Q: The target is the RimK-like ATPgrasp N-terminal domain-containing protein from a Candidatus Bathyarchaeota archaeon.

Target sequence: MNYKYAVCAQPLIGHIATYKAFFGKCDSNDEKVNEISKKVYETFKIPICKLHMQHVDGETYLCGLQHLTLEEISPSDISAISSHISAILGRGEFN

Starting nanobody, numbered sequentially along the chain: QVQLQESGGGLVQPGGSLRLSCAASGTIGNILLLGWYRQAPGKERELVASILINGTTLYAESVEGRFTISRDNVKNTLYLQMNSLKPEDTAMYYCRDILGGSWGQGTQVTVSS

A: All structures and binding effects here are computed estimates, untested by experiment.

Q: Would Leu52→Phe make the nanobody a better binder?

A: Probably not; predicted binding is far worse. The binder's Leu52, in CDR2, rests against Ser82 on a target helix. With phenylalanine there, the model finds no reliable binding arrangement. The larger, stiffer ring may be hard to accommodate in this starting design.

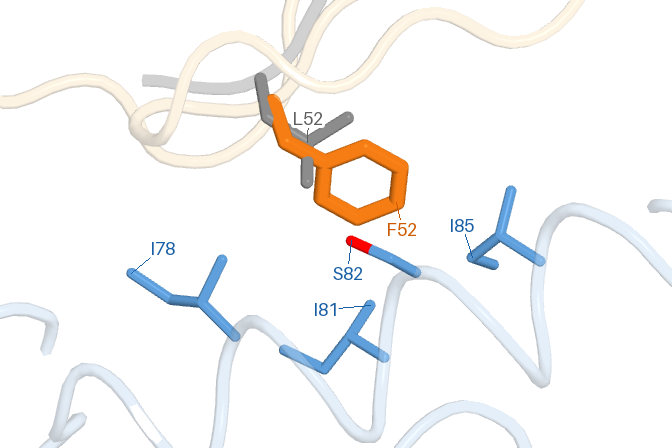
Leu52→Phe near target Ile78, Ile81, Ser82 and Ile85, with the old side chain gray, the new one orange and target residues blue. Here and below, any dashes link polar atoms that lie close in one sampled model; only those that persist from model to model count as bonds in the text.

Q: What verdict would you give Leu33→Arg/Leu58→Gln/Tyr59→Phe?

A: Unfavourable; predicted binding drops sharply. In the baseline, CDR1's Leu33 lies against target Ile81 and Ile85, CDR2's Leu58 meets target Ser82 and Ile85, and the binder's Tyr59 grazes target Leu89. The variant has no dependable placement. A charge among those isoleucines could be costly, but the three effects cannot be separated.

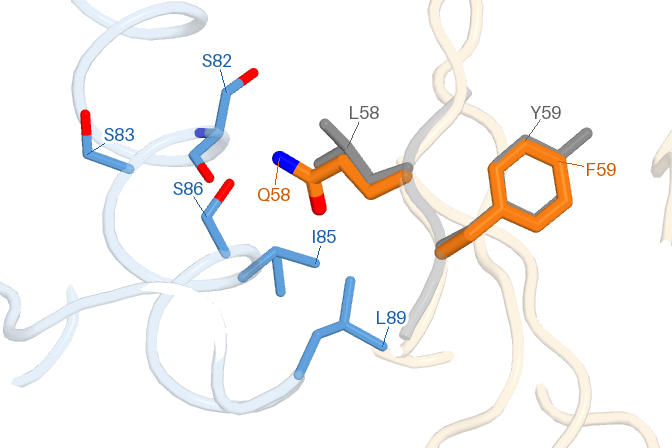
Leu58→Gln and Tyr59→Phe, overlaid on the baseline pose beside target Ser82, Ile85, Ser86 and Leu89.

Q: Can you help me understand how Ser50→Thr affects recognition of the target?

A: Recognition is predicted to suffer badly. Ser50, in CDR2, only brushes target Ile85, and threonine adds just a methyl group, yet the modelled complex becomes uncertain. So faint a contact does not explain so large a loss.

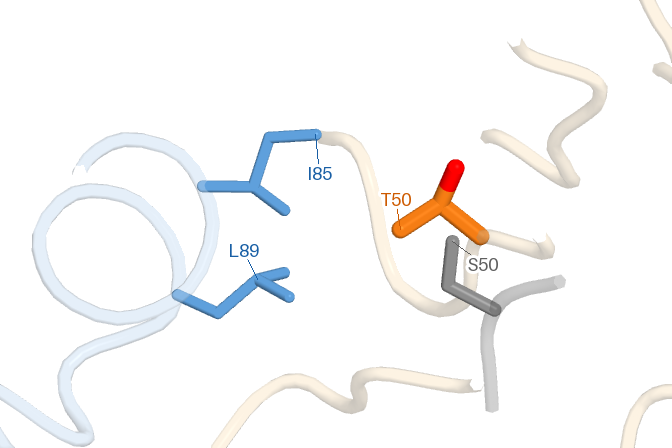
Ser50→Thr beside target Ile85 and Leu89.

Q: What consequence does Ser50→Tyr have for binding?

A: Computed binding becomes much weaker. The serine's light touch on target Ile85 gives way to no well-defined complex. Since both threonine and tyrosine fare badly, this position may have little spare room.

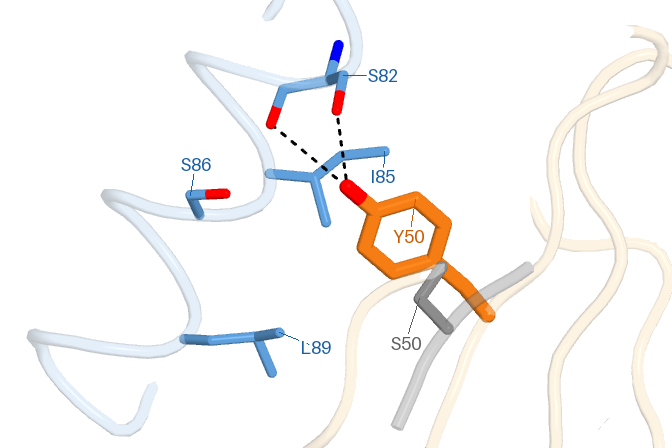
Ser50→Tyr near target Ser82, Ile85, Ser86 and Leu89.

Q: Say whether Leu52→Phe/Leu58→Met/Ile98→Ser hurts or helps.

A: It hurts predicted binding greatly. Both CDR2 leucines sit against the target's Ser82 helix, while Ile98 in CDR3 has no consistent partner. The variant finds no convincing position. Phe52 alone has the same effect on this baseline, so little can be learned about the other two mutations.

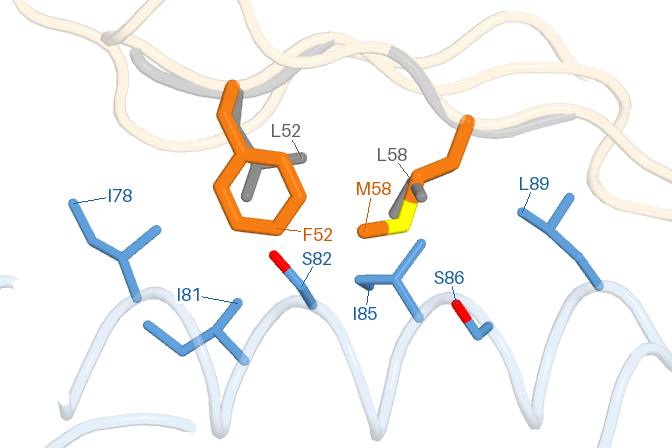
Leu52→Phe and Leu58→Met, overlaid on the baseline pose near target Ile81, Ser82 and Ile85.

Q: Is the Leu52→Tyr/Leu58→Val variant predicted to bind more strongly?

A: No, it appears to bind far more weakly, with no trustworthy pose. Tyrosine adds bulk beside target Ser82, while valine shortens the side chain that reaches target Ser82 and Ile85. Either could upset the fit along that helix.

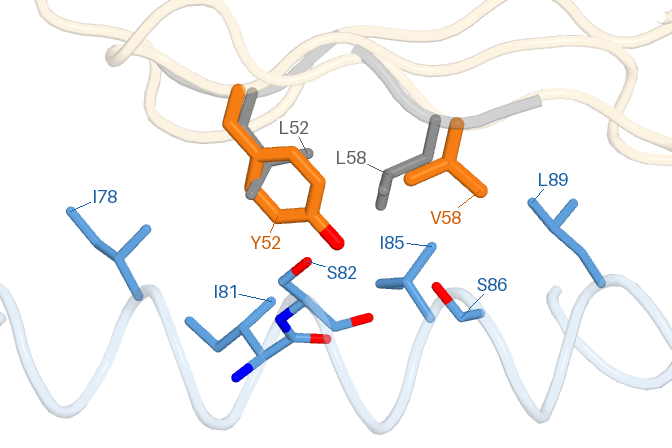
Leu52→Tyr and Leu58→Val near target Ile78, Ser82, Ile85 and Leu89.

Q: Would Leu99→Phe make the binder better?

A: Probably, yes; predicted binding improves. Leu99, in CDR3, contacts target Phe23, Pro47 and Ile48. Phenylalanine keeps Ile48 but trades the others for target His67, Leu68, Thr69, Leu70 and Ile73. A broad, nonpolar ring seems to fill the space between the Ile48 strand and this loop region better.

The binder's Leu32 also gains target Leu70 and Ile78, and its Ile98 reaches target Pro47, although its Leu33 loses target Ile81. Phe99 joins the baseline.

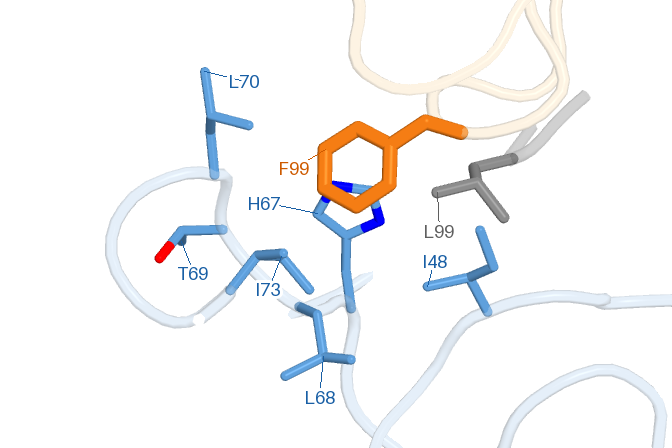
Leu99→Phe among target Ile48, His67, Leu68, Thr69, Leu70 and Ile73, with the old binder overlaid on the new pose.

Q: What is your verdict on Leu58→Glu/Phe99→Leu?

A: Unfavourable; expected binding falls steeply, and the nanobody has no settled position. The variant removes the ring from the site around target Ile48 and Leu70 and puts a negative charge by target Ser82 and Ile85. The starting design has a defined pose with Leu99, so the glutamate probably contributes to the loss.

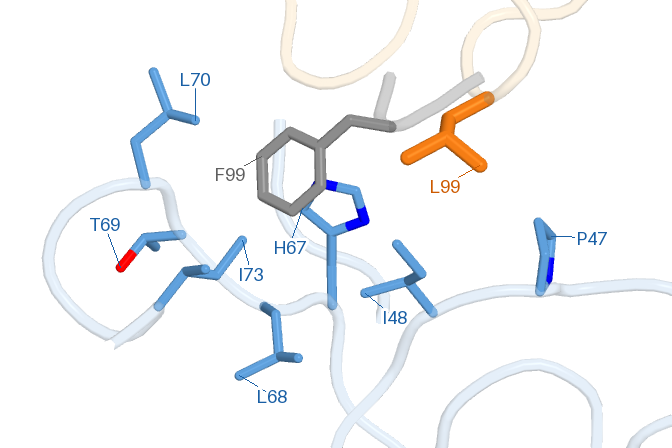
Phe99→Leu near target Pro47, Ile48, His67, Leu70 and Ile73.

Q: I wonder how Phe99→Tyr affects recognition.

A: Predicted recognition is essentially the same. Tyrosine still lies against target Ile48, His67 and Leu70, and it forms hydrogen bonds to His67 and the backbone of target Leu68 and Leu70. However, the ring's packing on target Leu68, Thr69 and Ile73 goes, as does the contact between binder Leu32 and target Ile78. The new bonds may merely offset the lost packing and the cost of taking a hydroxyl out of water. The baseline keeps Phe99.

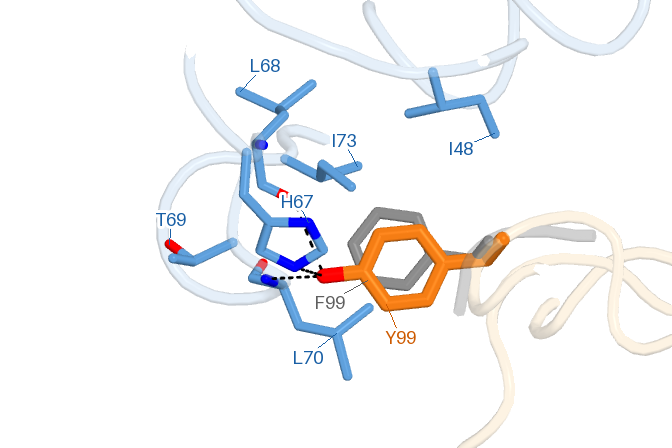
Phe99→Tyr beside target Ile48, His67, Leu68 and Leu70.

Q: What does Phe99→Leu/Gly101→Asp do to binding?

A: Binding becomes weaker in the model. Leu99 returns to target Phe23, Pro47 and Ile48, giving up the stretch from His67 to Ile73. The binder's Leu33 regains target Ile81, and its Ile98 loses target Pro47. Asp101, in CDR3, has no lasting contact, just like the glycine. This resembles the starting interface, suggesting that losing the ring is the main cost.

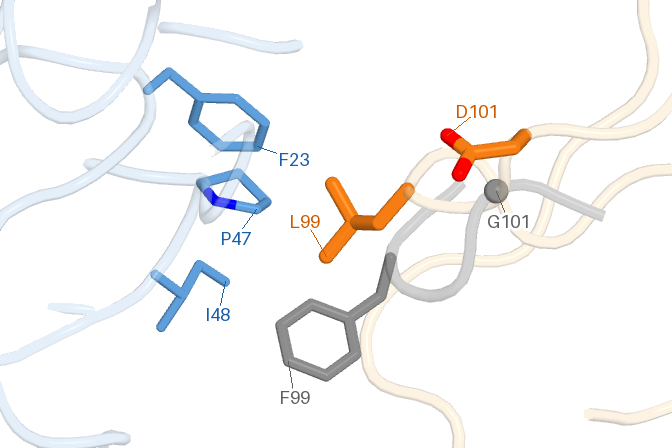
Phe99→Leu and Gly101→Asp with target Phe23, Pro47 and Ile48, the old binder overlaid on the new pose.

Q: Does Leu32→Val/Leu52→Arg/Ile98→Phe hurt or help?

A: It is predicted to hurt severely, leaving no reliable complex. Valine shortens the CDR1 side chain that spans target Leu70, Ile73 and Ile78. Arginine brings a charge beside target Ser82, and phenylalanine adds bulk at target Pro47. Any of these could disturb a largely nonpolar interface.

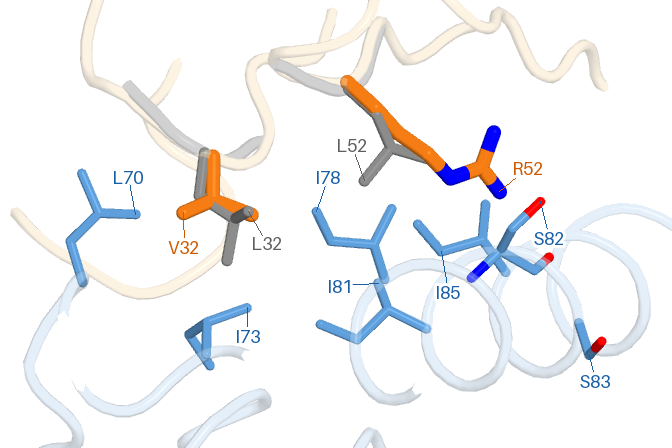
Leu32→Val and Leu52→Arg, overlaid on the baseline pose near target Leu70, Ile73, Ile78 and Ser82.

Q: Is Leu52→Phe/Ile53→Thr/Phe99→Leu predicted to bind more strongly?

A: No, it appears much weaker and cannot be placed with confidence. CDR2's Ile53 only skims target Ile78, whereas the binder's Leu52 meets target Ser82 and its Phe99 fills the site by target Ile48. The variant recreates the Phe52 and Leu99 pairing that already fares badly, so threonine need not be the cause.

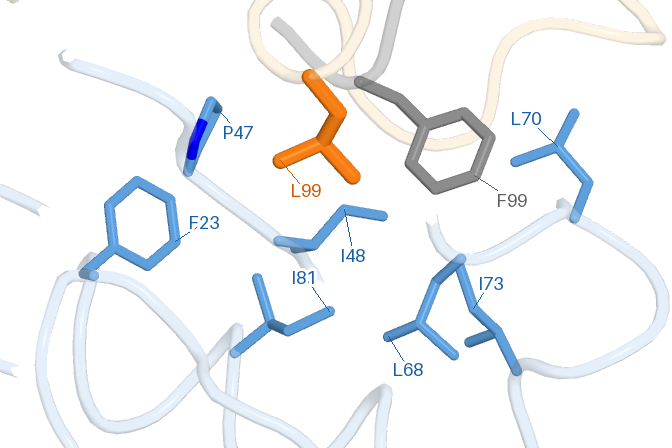
Phe99→Leu near target Phe23, Pro47, Ile48, Leu70 and Ile73.

Q: Would Leu52→Trp/Tyr59→Glu improve the binder?

A: Probably not; the prediction is far worse, with no clear docking position. Tryptophan may be too large for the leucine's place against target Ser82, and glutamate puts a charge where tyrosine lightly meets nonpolar target Leu89. Their individual effects are unresolved.

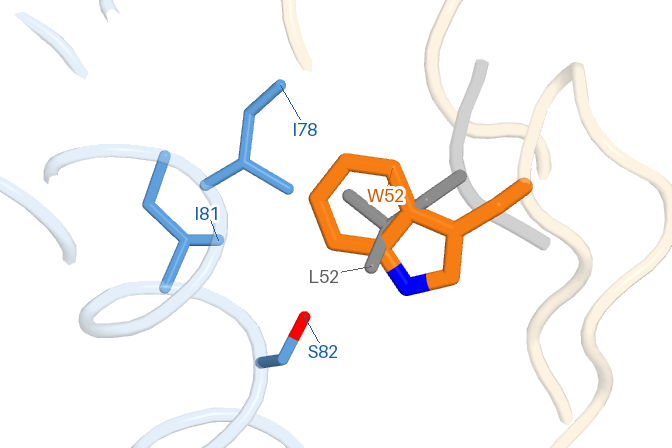
Leu52→Trp beside target Ile78, Ile81 and Ser82.

Q: What verdict would you give Leu52→Phe/Gly101→Asp?

A: Favourable; predicted binding goes up. Where Leu52 meets only target Ser82, Phe52 also covers target Ile78 and Ile81. Asp101 settles against target Ile46 and Pro47, which the glycine does not engage. The binder's Arg96 gains a hydrogen bond to the backbone of target Lys45, and its framework Leu47 reaches target Ile85, while its Leu58 loses target Ser82.

Every earlier Phe52 variant has leucine at 99, so the ring may need the seating that Phe99 provides, help from Asp101, or both. Neither mutation earns the credit alone, and both enter the baseline.

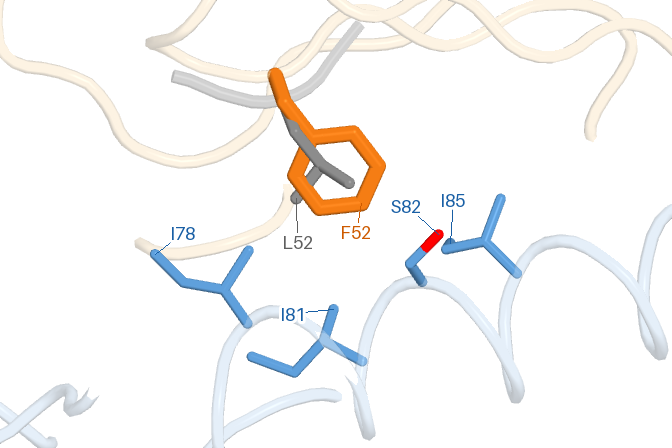
Leu52→Phe beside target Ile78, Ile81, Ser82 and Ile85.

Q: Can you explain the effect of Asn30→Arg on recognition?

A: Recognition suffers heavily in the prediction. Asn30, in CDR1, just reaches target Leu70. Arginine might seem suited to the neighbouring target Glu71, but this variant yields no credible pose. The contacts do not reveal why.

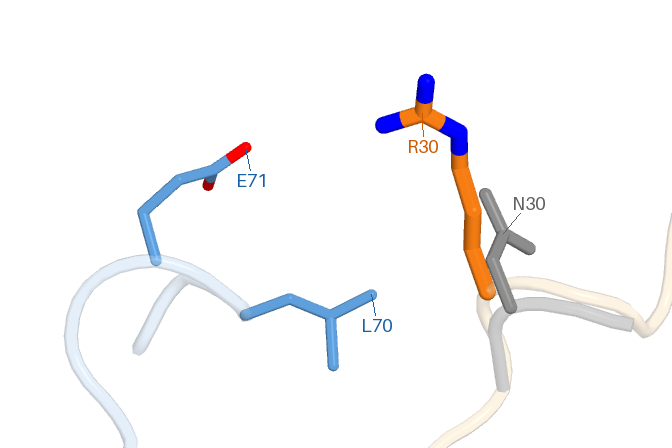
Asn30→Arg near target Leu70 and Glu71.

Q: What consequence does Leu33→Phe/Leu58→Asn/Ile98→Leu have?

A: Modelled binding becomes far weaker, and the placement is uncertain. The binder's Leu33 and Leu58 both lean on target Ile85; one becomes bulkier, the other shorter and polar. Leucine at 98 also reshapes the contact with target Pro47. Poorer packing around Ile85 is plausible, but no mutation is isolated.

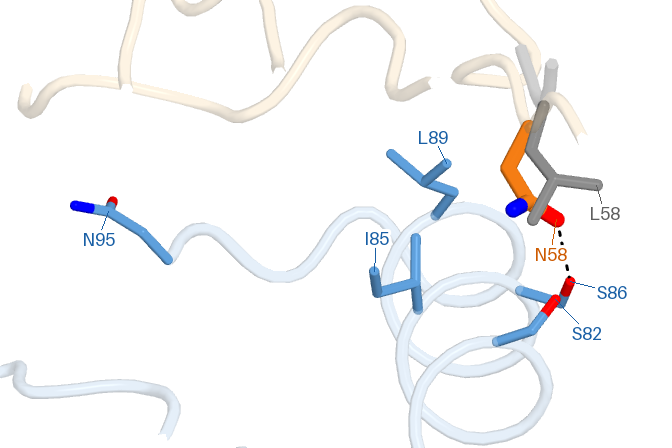
Leu58→Asn near target Ser82, Ile85, Ser86 and Leu89.

Q: Say whether Tyr59→Glu/Ile98→Trp helps or hurts.

A: It hurts expected binding greatly, and no dependable arrangement emerges. Tryptophan may crowd the place where the binder's Ile98 meets target Pro47. Glu59, near target Leu89, appears in a second poor variant, though again with a bulky companion that could be responsible.

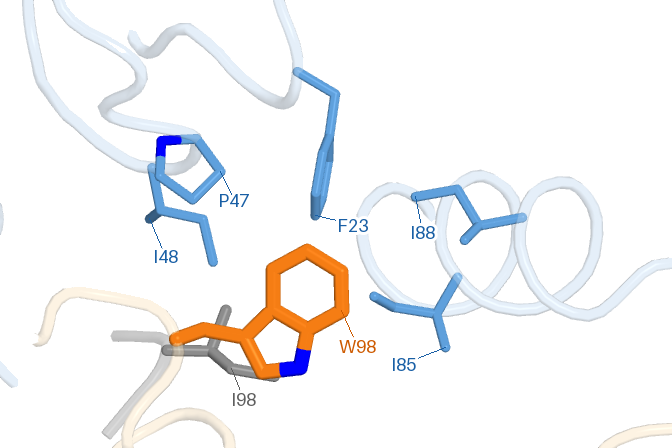
Ile98→Trp near target Phe23, Pro47, Ile48, Ile85 and Ile88.

Q: Is the Asn30→Arg/Ile53→Leu/Leu58→Gln variant predicted to bind more strongly?

A: Yes, it appears to bind more strongly. The binder's Asn30 and Ile53 only graze target Leu70, whereas Arg30 and Leu53 both pack against it, and Arg30 forms a salt bridge with target Glu71. Gln58 keeps the leucine's contact with target Ile85 and adds hydrogen bonds to target Ser82, including its backbone, and Ser86. Glutamine seems to suit this mixed surface, with a carbon stem for the isoleucine and an amide for the serines.

Arg30 fares badly alone, as does Gln58 in an earlier combination, so the gain belongs to the set. All three are carried forward.

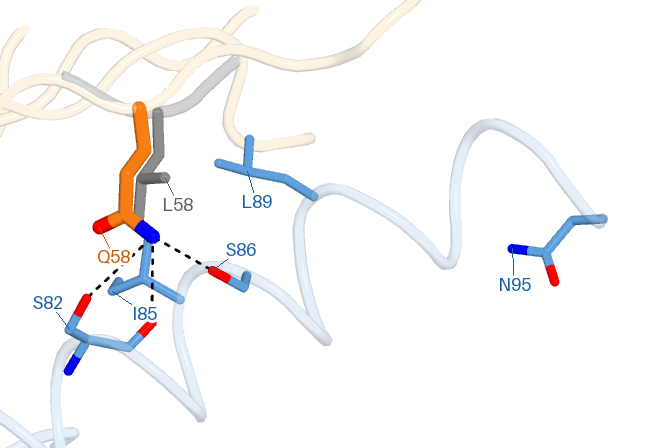
Leu58→Gln beside target Ser82, Ile85, Ser86 and Leu89.

Q: Would Leu53→Phe make the binder better?

A: Probably not; predicted binding is worse. The ring extends the leucine's contact with target Leu70 to Ile73 and Ile78, but the nanobody shifts position. Binder Asn54 gains packing on target Ile78, binder Gln58 on target Ser82, and binder Phe99 on target Phe23. Meanwhile, binder Leu32 loses target Ile78, binder Leu47 loses target Ile85, and binder Arg96 loses its hydrogen bond to target Lys45. The local gain seems to cost a better fit elsewhere, and Leu53 stays.

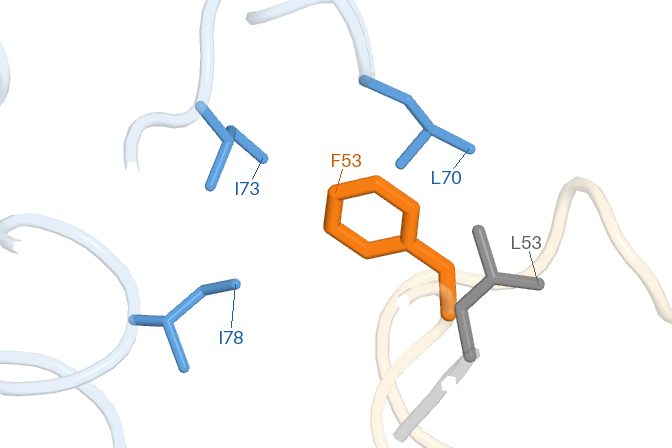
Leu53→Phe beside target Leu70, Ile73 and Ile78.

Q: Which design comes out best overall?

A: The one carrying Asn30→Arg/Leu52→Phe/Ile53→Leu/Leu58→Gln/Leu99→Phe/Gly101→Asp. It is predicted to bind far better than the start, with a confidently modelled interface.

Final sequence: QVQLQESGGGLVQPGGSLRLSCAASGTIGRILLLGWYRQAPGKERELVASIFLNGTTQYAESVEGRFTISRDNVKNTLYLQMNSLKPEDTAMYYCRDIFGDSWGQGTQVTVSS

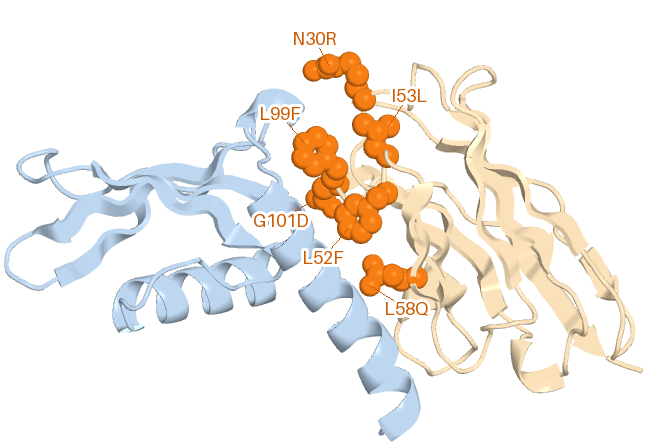
The final complex, with the target pale blue, the binder pale orange and side chains that differ from the start as orange spheres.

Q: What does this target want from a binder?

A: The predictions favour a nonpolar core with well-placed polar partners around it. The clearest preference is an aromatic ring at binder position 99, between target Ile48 and the stretch from His67 to Ile73; phenylalanine and tyrosine do about equally well. Binder leucines at 32 and 53 cover target Leu70, and those at 33 and 47 meet target Ile85. The binder's Ile98 rests on target Phe23 and Pro47.

Other preferences depend on context. Binder Phe52 suits target Ile78, Ile81 and Ser82 when accompanied by Phe99 and Asp101, the latter lying by target Ile46 and Pro47 while binder Arg96 bonds to the target's Lys45 backbone. Together with Leu53, binder Arg30 pairs with target Glu71 and binder Gln58 with target Ser82 and Ser86.

The predictions argue against enlarging binder Ser50, returning to leucine at 99, or placing phenylalanine at 53. New charges at binder positions 33, 52, 58 and 59 also look risky, though they appear only in combinations. Extra contacts seem to help only when the rest of the interface stays in place.